The target was a bacterial glutaredoxin domain-containing protein, and the binder was an antibody Fv.

Target sequence: MAETAILYRMVLPDHTCPFGVRAKAMLESAGFDVDDRILRTRDEVEALEQQLGVETTPQIFIDGERIGGSDALERYLASVG

Starting Fv: VH: QVQLVQSGAEVKKPGASVKVSCKGSGYRFKVFFMHWVRQAPGQRLEWIGEILVGKGETKYNQKFKGRVTLTVDISASTAYMELSSLRSEDTAVYYCARSGSTLALDIWGQGTLVTVSS VL: DVVMTQSPLSLPVTPGEPASISCRSSQSLKYRHFGDGLNWYLQKPGQSPQLLIYGASNRASGVPDRFSGSGSGTDFTLKISRVEAEDVGVYYCMQFKQPPWTFGQGTKVEIK

Folding the sequences together gives this model.
């Protein structure tokens, strides 16, 4: 089975976060099965950020471990090559 | 080590096309994005477009839409930029550059000089 | 297109002195829940550009801590706390808030 990644990303009615779209694409291209958890309101985004103690989206988990946001994902995918 | 190595300099006449290659090594080529940026003599850097290597999806600077095509050959770890209907103002150094989800262009090729003259 | 304006365009410096480069955008570069869509690059003589700062204030891997980025919205600054000879070149800001991605004019830093 492909390794599983959980991706929290923002898609608002008038705006889709480009960093979330790019993070999803990188994970898919790396062969992950992506559990794409879309946050559709500002309240949902803020609740997730408060729960995780972060100020940014997207947020990525791989096999239950927190990887972090976009810059952490880039470093992770560069290092496992 | 992570590298982007571009094809050599080109001299073209107006109306011709040029295809510049960019070979990536030392990283997972299909996982990242490839951008193309040019710099005409004495001018600022100008973004041409990007391609999501793993899926082949492209986005172009509208200034070049209709004249530029970005492609990849994943098995050769090589990206290509083809620019058609060349004009003298297309004389520039053309760079490929890698990014991930942050859009930081963190690795750049050495540049390819394209000269368009009659 | 978002217009990026740098100042000064030419910056002669003495080694050991601080340097400061300004970058202003015609539109806000702020992303809600990310920060600012602004990067800084250095193009040393005869070389391709290299990334210095991403997201307005984050130093790229291997970049010395004498380089720092700050600012938000439309006004951004790159500072070099103590200029060294190897810091000469042209510095560019780049926005990635609205396609097409656009660069400033460049600031040429050179030893006087």
């Amino acid at each position: 089975m492909a390794e599983t990644a959980i991706l929290y990303r923002m898609v608002l009615p008038d705006h889709t976060c480009p960093f979330g779209v790019r993070a999803k694409a990188m994970l898919e291209s790396a062969g992950f099965d992506v559990d794409d958890r879309i946050l559709r309101t500002r309240d949902e985004v803020e609740a997730l950020e408060q729960q995780l103690g972060v100020e940014t989206t997207p947020q990525i988990f791989i096999d239950g471990e927190r990887i972090g946001g976009s810059d952490a994902l880039e470093r992770y995918l560069a290092s496992v090559g | 080590q992570v590298q982007l190595v571009q094809s050599g300099a080109e001299v073209k006449k107006p109306g011709a096309s040029v295809k510049v290659s960019c070979k990536g090594s030392g990283y997972r080529f299909k996982v990242f994005f490839m951008h193309w940026v040019r710099q005409a003599p004495g001018q600022r850097l100008e973004w041409i477009g990007e391609i999501l290597v793993g899926k082949g999806e492209t986005k172009y600077n509208q200034k070049f839409k209709g004249r530029v095509t970005l492609t990849v050959d994943i098995s050769a770890s090589t990206a290509y930029m083809e620019l058609s209907s060349l004009r003298s103002e297309d004389t520039a150094v053309y760079y490929c550059a890698r990014s991930g989800s942050t859009l930081a262009l963190d690795i750049w090729g050495q540049g390819t000089l394209v000269t368009v003259s009659s | 297109d978002v217009v990026m304006t740098q100042s000064p365009l030419s910056l002669p410096v003495t080694p050991g002195e601080p340097a400061s480069i300004s970058c202003r955008s015609s539109q806000s570069l702020k992303y809600r829940h990310f920060g600012d869509g602004l990067n800084w690059y250095l193009q040393k003589p005869g070389q391709s550009p290299q990334l210095l700062i991403y997201g307005a204030s984050n130093r790229a891997s291997g970049v010395p801590d004498r380089f720092s980025g700050s600012g938000s919205g439309t006004d951004f600054t790159l500072k070099i706390s103590r200029v060294e000879a190897e810091d000469v070149g042209v510095y560019y800001c780049m926005q990635f808030k609205q396609p097409p991605w656009t660069f400033g004019q460049g600031t040429k830093v050179e030893i006087k």

The site was largely helical. One stretch ran from Pro18 and Phe19 through Arg22 and Met26 to Ala30, and another from Ser70 through the acidic Asp71 and Glu74 to Ala78. A helix bearing Arg42 and Glu49, the strand residue Met10 and nearby loops made up the rest.

Binder residues are marked VH or VL and numbered sequentially along each chain; unmarked residues belong to the target. All structures and outcomes here were computed, and no affinity was measured.

## Variant 1: VL R32E

The Fv bearing VL R32E was predicted to stick to the target better than the starting design. VL Arg32, in CDR-L1, had packed against Arg42, placing two positive charges together. Glutamate turned that likely repulsion into a salt bridge, and this variant became the parent.

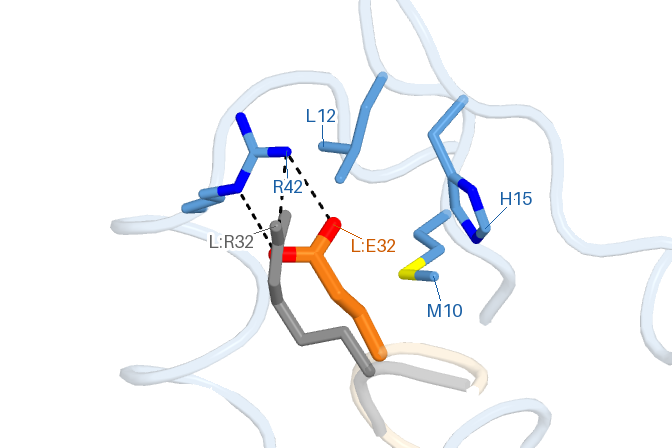
VL R32E beside Met10, Leu12, His15 and Arg42, with the old side chain gray, the new one orange and target residues blue. Only one of the repeated predictions is pictured each time, with dashes for its possible hydrogen bonds; only those that persist from model to model count as bonds in the text.

## Variant 2: VL F34G

With VL F34G, predicted affinity fell. VL Phe34 had rested on Phe19, whereas glycine made no lasting contact. VL Phe96 also left Phe19, and VL His33 lost its backbone hydrogen bond with Thr57. New packing elsewhere apparently did not compensate, and the parent stood.

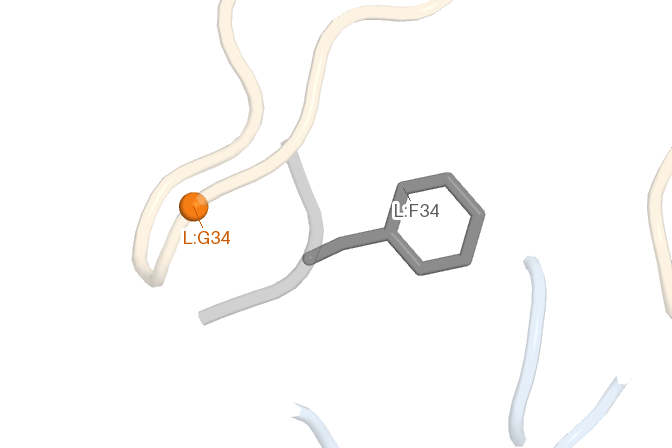
VL F34G, with the old binder laid onto the new pose.

## Variant 3: VL G35P

Under VL G35P, the modelled interaction was favoured. VL Gly35 had no stable contact and proline only grazed Thr56, although neighbouring VL Phe34 gained packing on Ser70. Proline restricts the backbone, so the benefit may have come from steadying CDR-L1. The edit was carried forward.

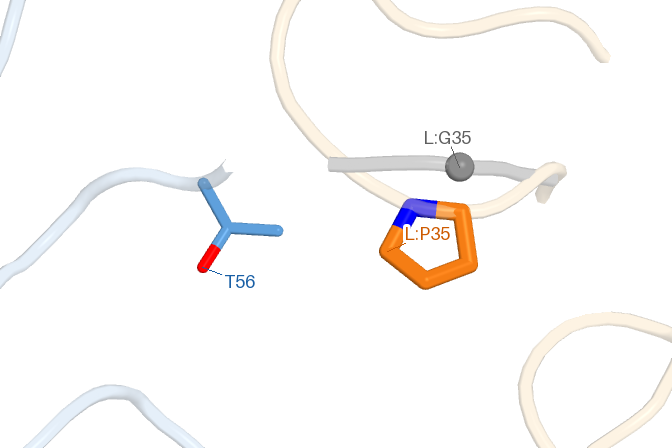
VL G35P beside Thr56.

## Variant 4: VH S101F

The VH S101F variant's predicted grip was looser than the parent's. VH Ser101, in CDR-H3, had sat against Arg22 and Ala23 and hydrogen-bonded to the Ser70 backbone. Phenylalanine reached further, to Phe19, Met26 and Leu73 among others, but gave up that bond, and VH Ser99 lost its bond to Arg22. A small polar group seemed to suit this spot better, and serine stayed.

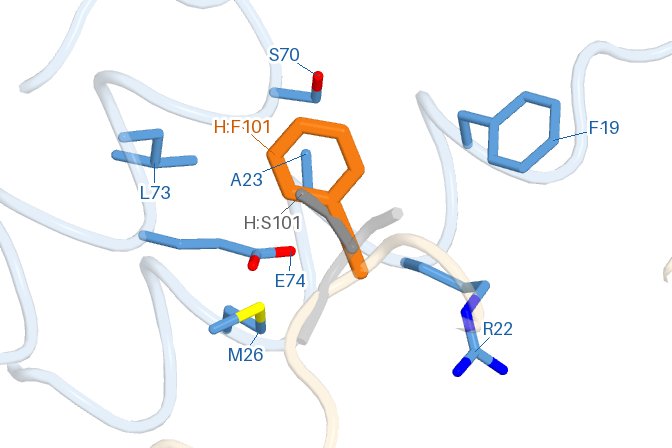
VH S101F among Phe19, Arg22, Ala23, Met26, Ser70, Leu73 and Glu74.

## Variant 5: VH L52F + VL F34G

Introducing VH L52F + VL F34G raised predicted binding, and the pair entered the parent. In CDR-H2, VH Phe52 kept leucine's contact with Ala25 and extended to Ser29. VL Gly34 surrendered packing on Phe19 and Ser70, merely brushing Phe19 and Thr56.

VL F34G alone had been unfavourable in variant 2. The new VH ring may have outweighed that cost, or VL Pro35, now adjacent and lying against Phe19, may have made glycine acceptable. Neither edit could be credited separately.

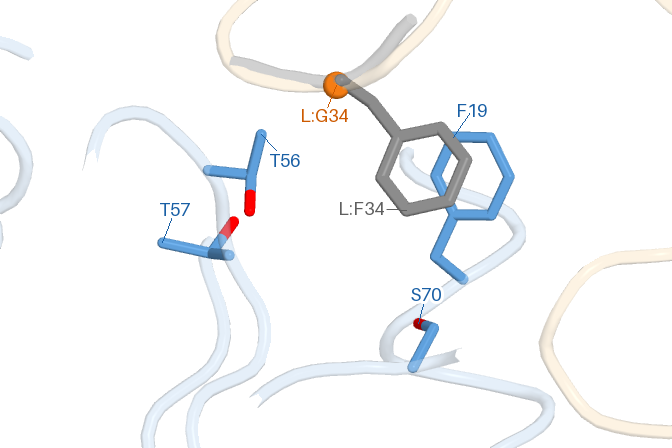
VL F34G beside Phe19, Thr56, Thr57 and Ser70.

## Variant 6: VH V31N

The VH V31N variant was computed to bind less tightly than the parent. VH Val31, in CDR-H1, had covered Met26, Ser29, Ala30 and Leu77. Asparagine hydrogen-bonded to the backbones of Ala30, Leu77 and Val80 but packed only against Ala30. Those bonds were probably poor compensation for uncovering a mostly nonpolar patch, and the edit was dropped.

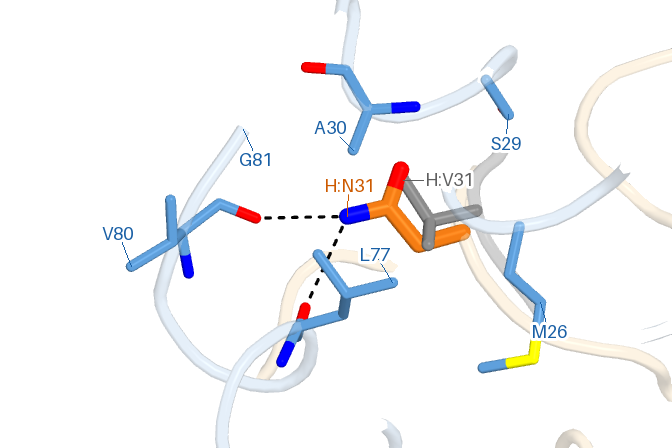
VH V31N among Met26, Ser29, Ala30, Leu77, Val80 and Gly81.

## Variant 7: VH G100R

The Fv bearing VH G100R was predicted to stick far worse than the parent. Arginine kept glycine's backbone hydrogen bond to Arg22 and added a salt bridge with Glu74. However, VH Phe32 came away from Leu77 and Ala78, and VH Ser101 lost its bond to Ser70. Making room for the side chain apparently displaced its neighbours, and glycine was retained.

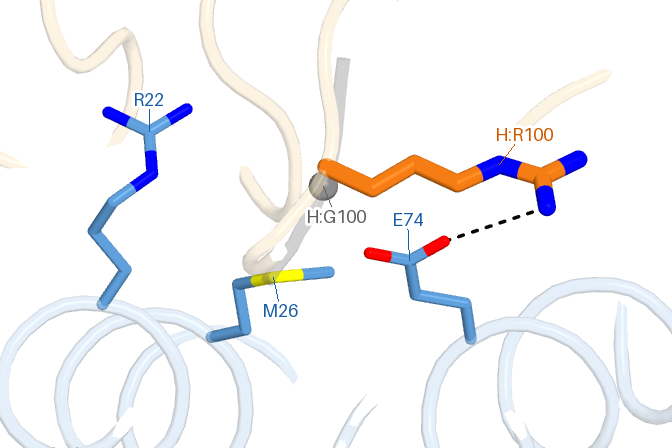
VH G100R beside Arg22, Met26 and Glu74.

## Variant 8: VH R28L + VL E32T

With VH R28L + VL E32T, modelled affinity fell. VH Arg28 had only skimmed Ala30 and Leu77, and leucine settled against Val80 and Gly81. VL Thr32 touched Met10 but lacked glutamate's packing on His15 and salt bridge with Arg42. Losing the bridge was a plausible cause, though the edits were not separated. Neither was kept.

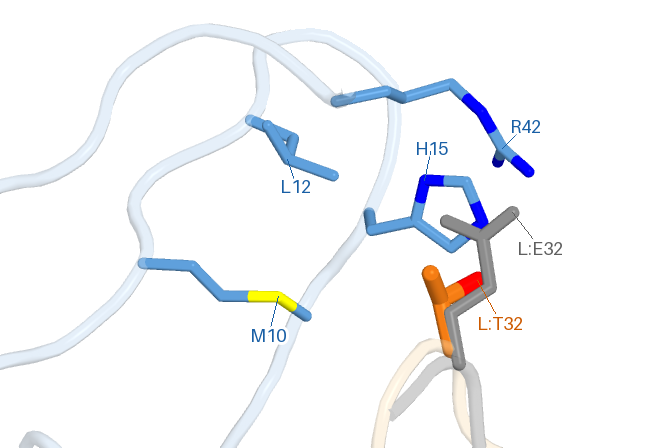
VL E32T beside Met10, Leu12, His15 and Arg42.

## Variant 9: VH H35E + VH E50K

Under VH H35E + VH E50K, the predicted interaction was strongly disfavoured. In the parent, VH Glu50 formed a salt bridge with Arg22, which VH His35 lightly touched. The variant could not be placed reliably on the target, so its contacts were unknown. Lysine would be expected to break the bridge and repel Arg22, but either edit may have contributed. Both were discarded.

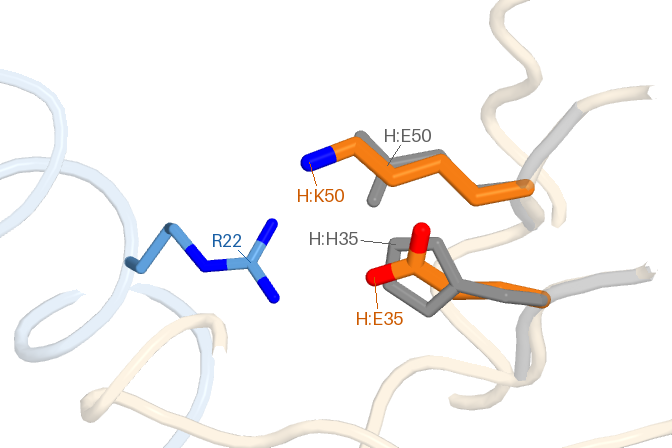
VH H35E + VH E50K near Arg22, with the variant laid onto the parent's pose.

## Variant 10: VH G100I

The VH G100I variant's computed grip was far looser than the parent's. Isoleucine preserved the backbone bond to Arg22 and leaned on Glu74, but VH Ser101 lost its packing on Arg22 and Ala23 and its backbone bond to Glu74. As with arginine, added bulk appeared to unseat the next residue. The parent was unchanged.

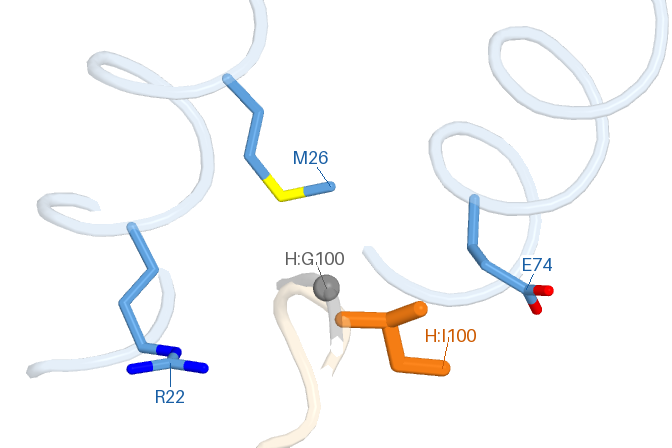
VH G100I beside Arg22, Met26 and Glu74.

## Variant 11: VH G54N + VL Y31F

Introducing VH G54N + VL Y31F left predicted binding about where it was. VH Asn54 packed and hydrogen-bonded with Ser29, which glycine had scarcely reached, while VH Lys55 lost its salt bridge with Glu28, perhaps an even trade. VL Phe31 lay on Pro18 and Phe19 as tyrosine had, suggesting that the hydroxyl mattered little. The pair was not adopted.

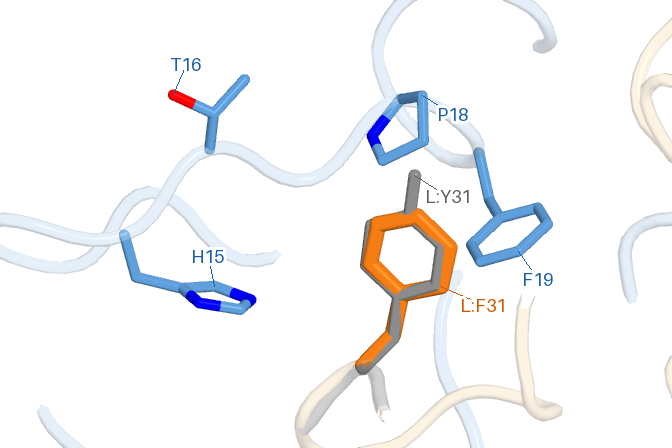
VL Y31F beside His15, Thr16, Pro18 and Phe19.

## Variant 12: VH F52H + VH S99N

The VH F52H + VH S99N variant was predicted to bind far less tightly than the parent. VH His52 stayed on Ala25 but exchanged packing on Ser29 for a hydrogen bond, and VH Asn99 bonded to Arg22 as serine had. VH Gly100 lost its bond to Arg22, VH Val31 left Ser29 and VH Phe32 left Leu77. These shifts did not clearly explain so large a drop or single out either edit. Neither was kept.

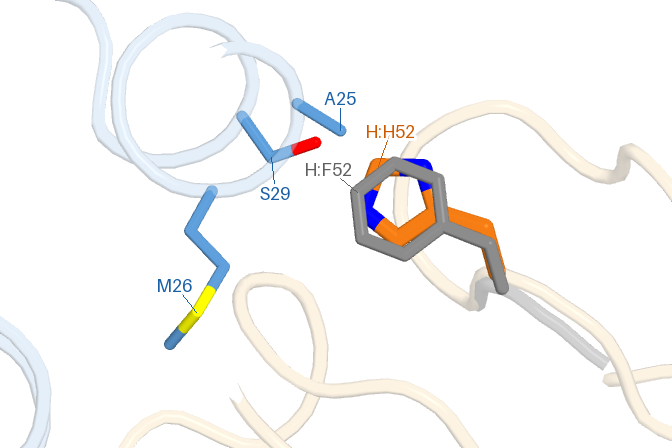
VH F52H beside Ala25, Met26 and Ser29.

## Variant 13: VH L103G

The Fv bearing VH L103G was expected to stick about as well as the parent. VH Leu103 had packed against Pro18 and Arg22, whereas glycine made only glancing contact with Arg22 and Glu74. VL Phe96 picked up both of leucine's partners, which may have covered the loss. Leucine remained in the parent.

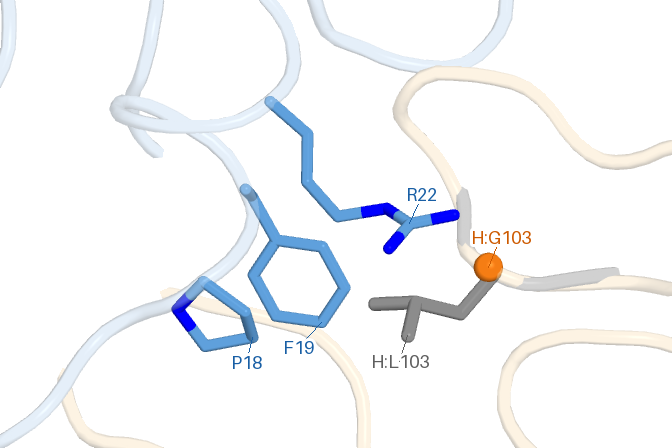
VH L103G beside Pro18, Phe19 and Arg22.

## Variant 14: VH G100W

With VH G100W, predicted affinity fell steeply. Tryptophan held the backbone bond to Arg22 and added packing on Met26 and Glu74, but VH Phe32 again lost Leu77 and Ala78, and VH Ser101 its bond to Ser70. Charged, branched and aromatic replacements had all fared badly, suggesting a lack of room or a backbone shape that needed glycine. The edit was dropped.

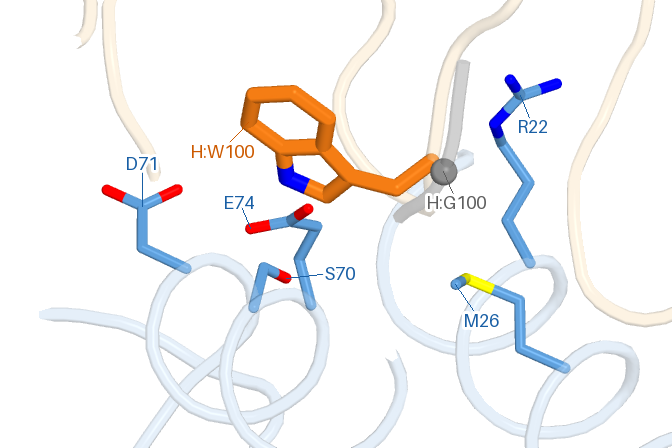
VH G100W among Arg22, Met26, Ser70, Asp71 and Glu74.

## Variant 15: VH K30T + VH S101Q

Under VH K30T + VH S101Q, the modelled interaction was strongly disfavoured. Lysine and threonine alike only brushed Ser29. VH Gln101 kept the backbone bond to Glu74, but lost serine's packing on Arg22 and bonded to the backbone of Ala23 instead of Ser70. Given variant 4, glutamine was the likelier cause, though it was not tested alone. The parent stood.

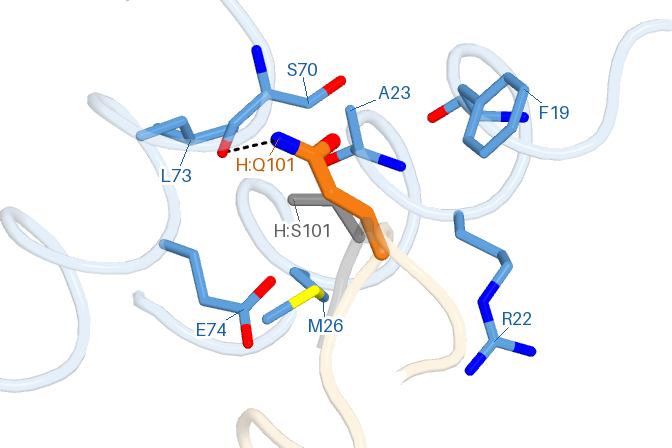
VH S101Q among Phe19, Arg22, Ala23, Met26, Ser70, Leu73 and Glu74.

## The design and its interface

Variant 5 was the best overall, with predicted binding far above that of the starting Fv. It carried VH L52F + VL R32E + VL F34G + VL G35P, and its interface was modelled with confidence.

Final Fv: VH: QVQLVQSGAEVKKPGASVKVSCKGSGYRFKVFFMHWVRQAPGQRLEWIGEIFVGKGETKYNQKFKGRVTLTVDISASTAYMELSSLRSEDTAVYYCARSGSTLALDIWGQGTLVTVSS VL: DVVMTQSPLSLPVTPGEPASISCRSSQSLKYEHGPDGLNWYLQKPGQSPQLLIYGASNRASGVPDRFSGSGSGTDFTLKISRVEAEDVGVYYCMQFKQPPWTFGQGTKVEIK

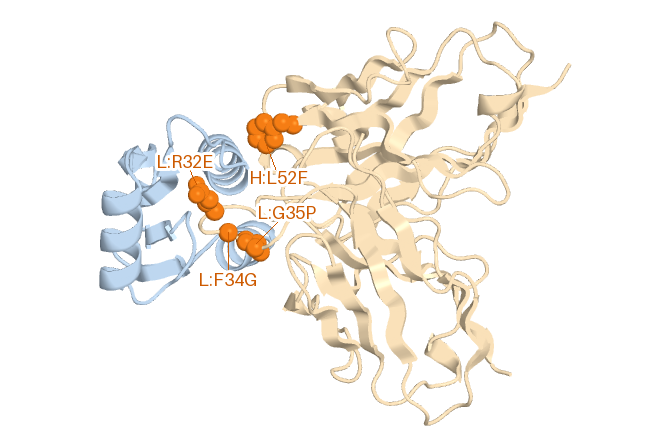
The whole final complex, with the target pale blue, the binder pale orange and side chains that differ from the start as orange spheres.

The predictions favoured a compact CDR-H3 against Arg22, Ser70 and Glu74: glycine at VH 100, a small hydrogen-bonding serine at VH 101, and VH Thr102, never varied, bonded to Glu74. They also favoured acidic partners for the target's arginines, with VL Glu32 facing Arg42 and, on less direct evidence, VH Glu50 facing Arg22.

Around those polar contacts, the preferred surface was nonpolar. VH Val31 and VH Phe32 covered Met26 and Leu77, VH Phe52 lay along Ala25 and Ser29, and an aromatic ring at VL 31 joined VL Pro35 and VL Phe96 on Phe19. VH Leu103 appeared dispensable.

The predictions argued against bulk at VH 100 or VH 101, positive charge facing either arginine, a polar amide at VH 31, and removing VL Phe34 without other support. Extra contacts at an edited position tended not to help when they cost neighbouring residues their own.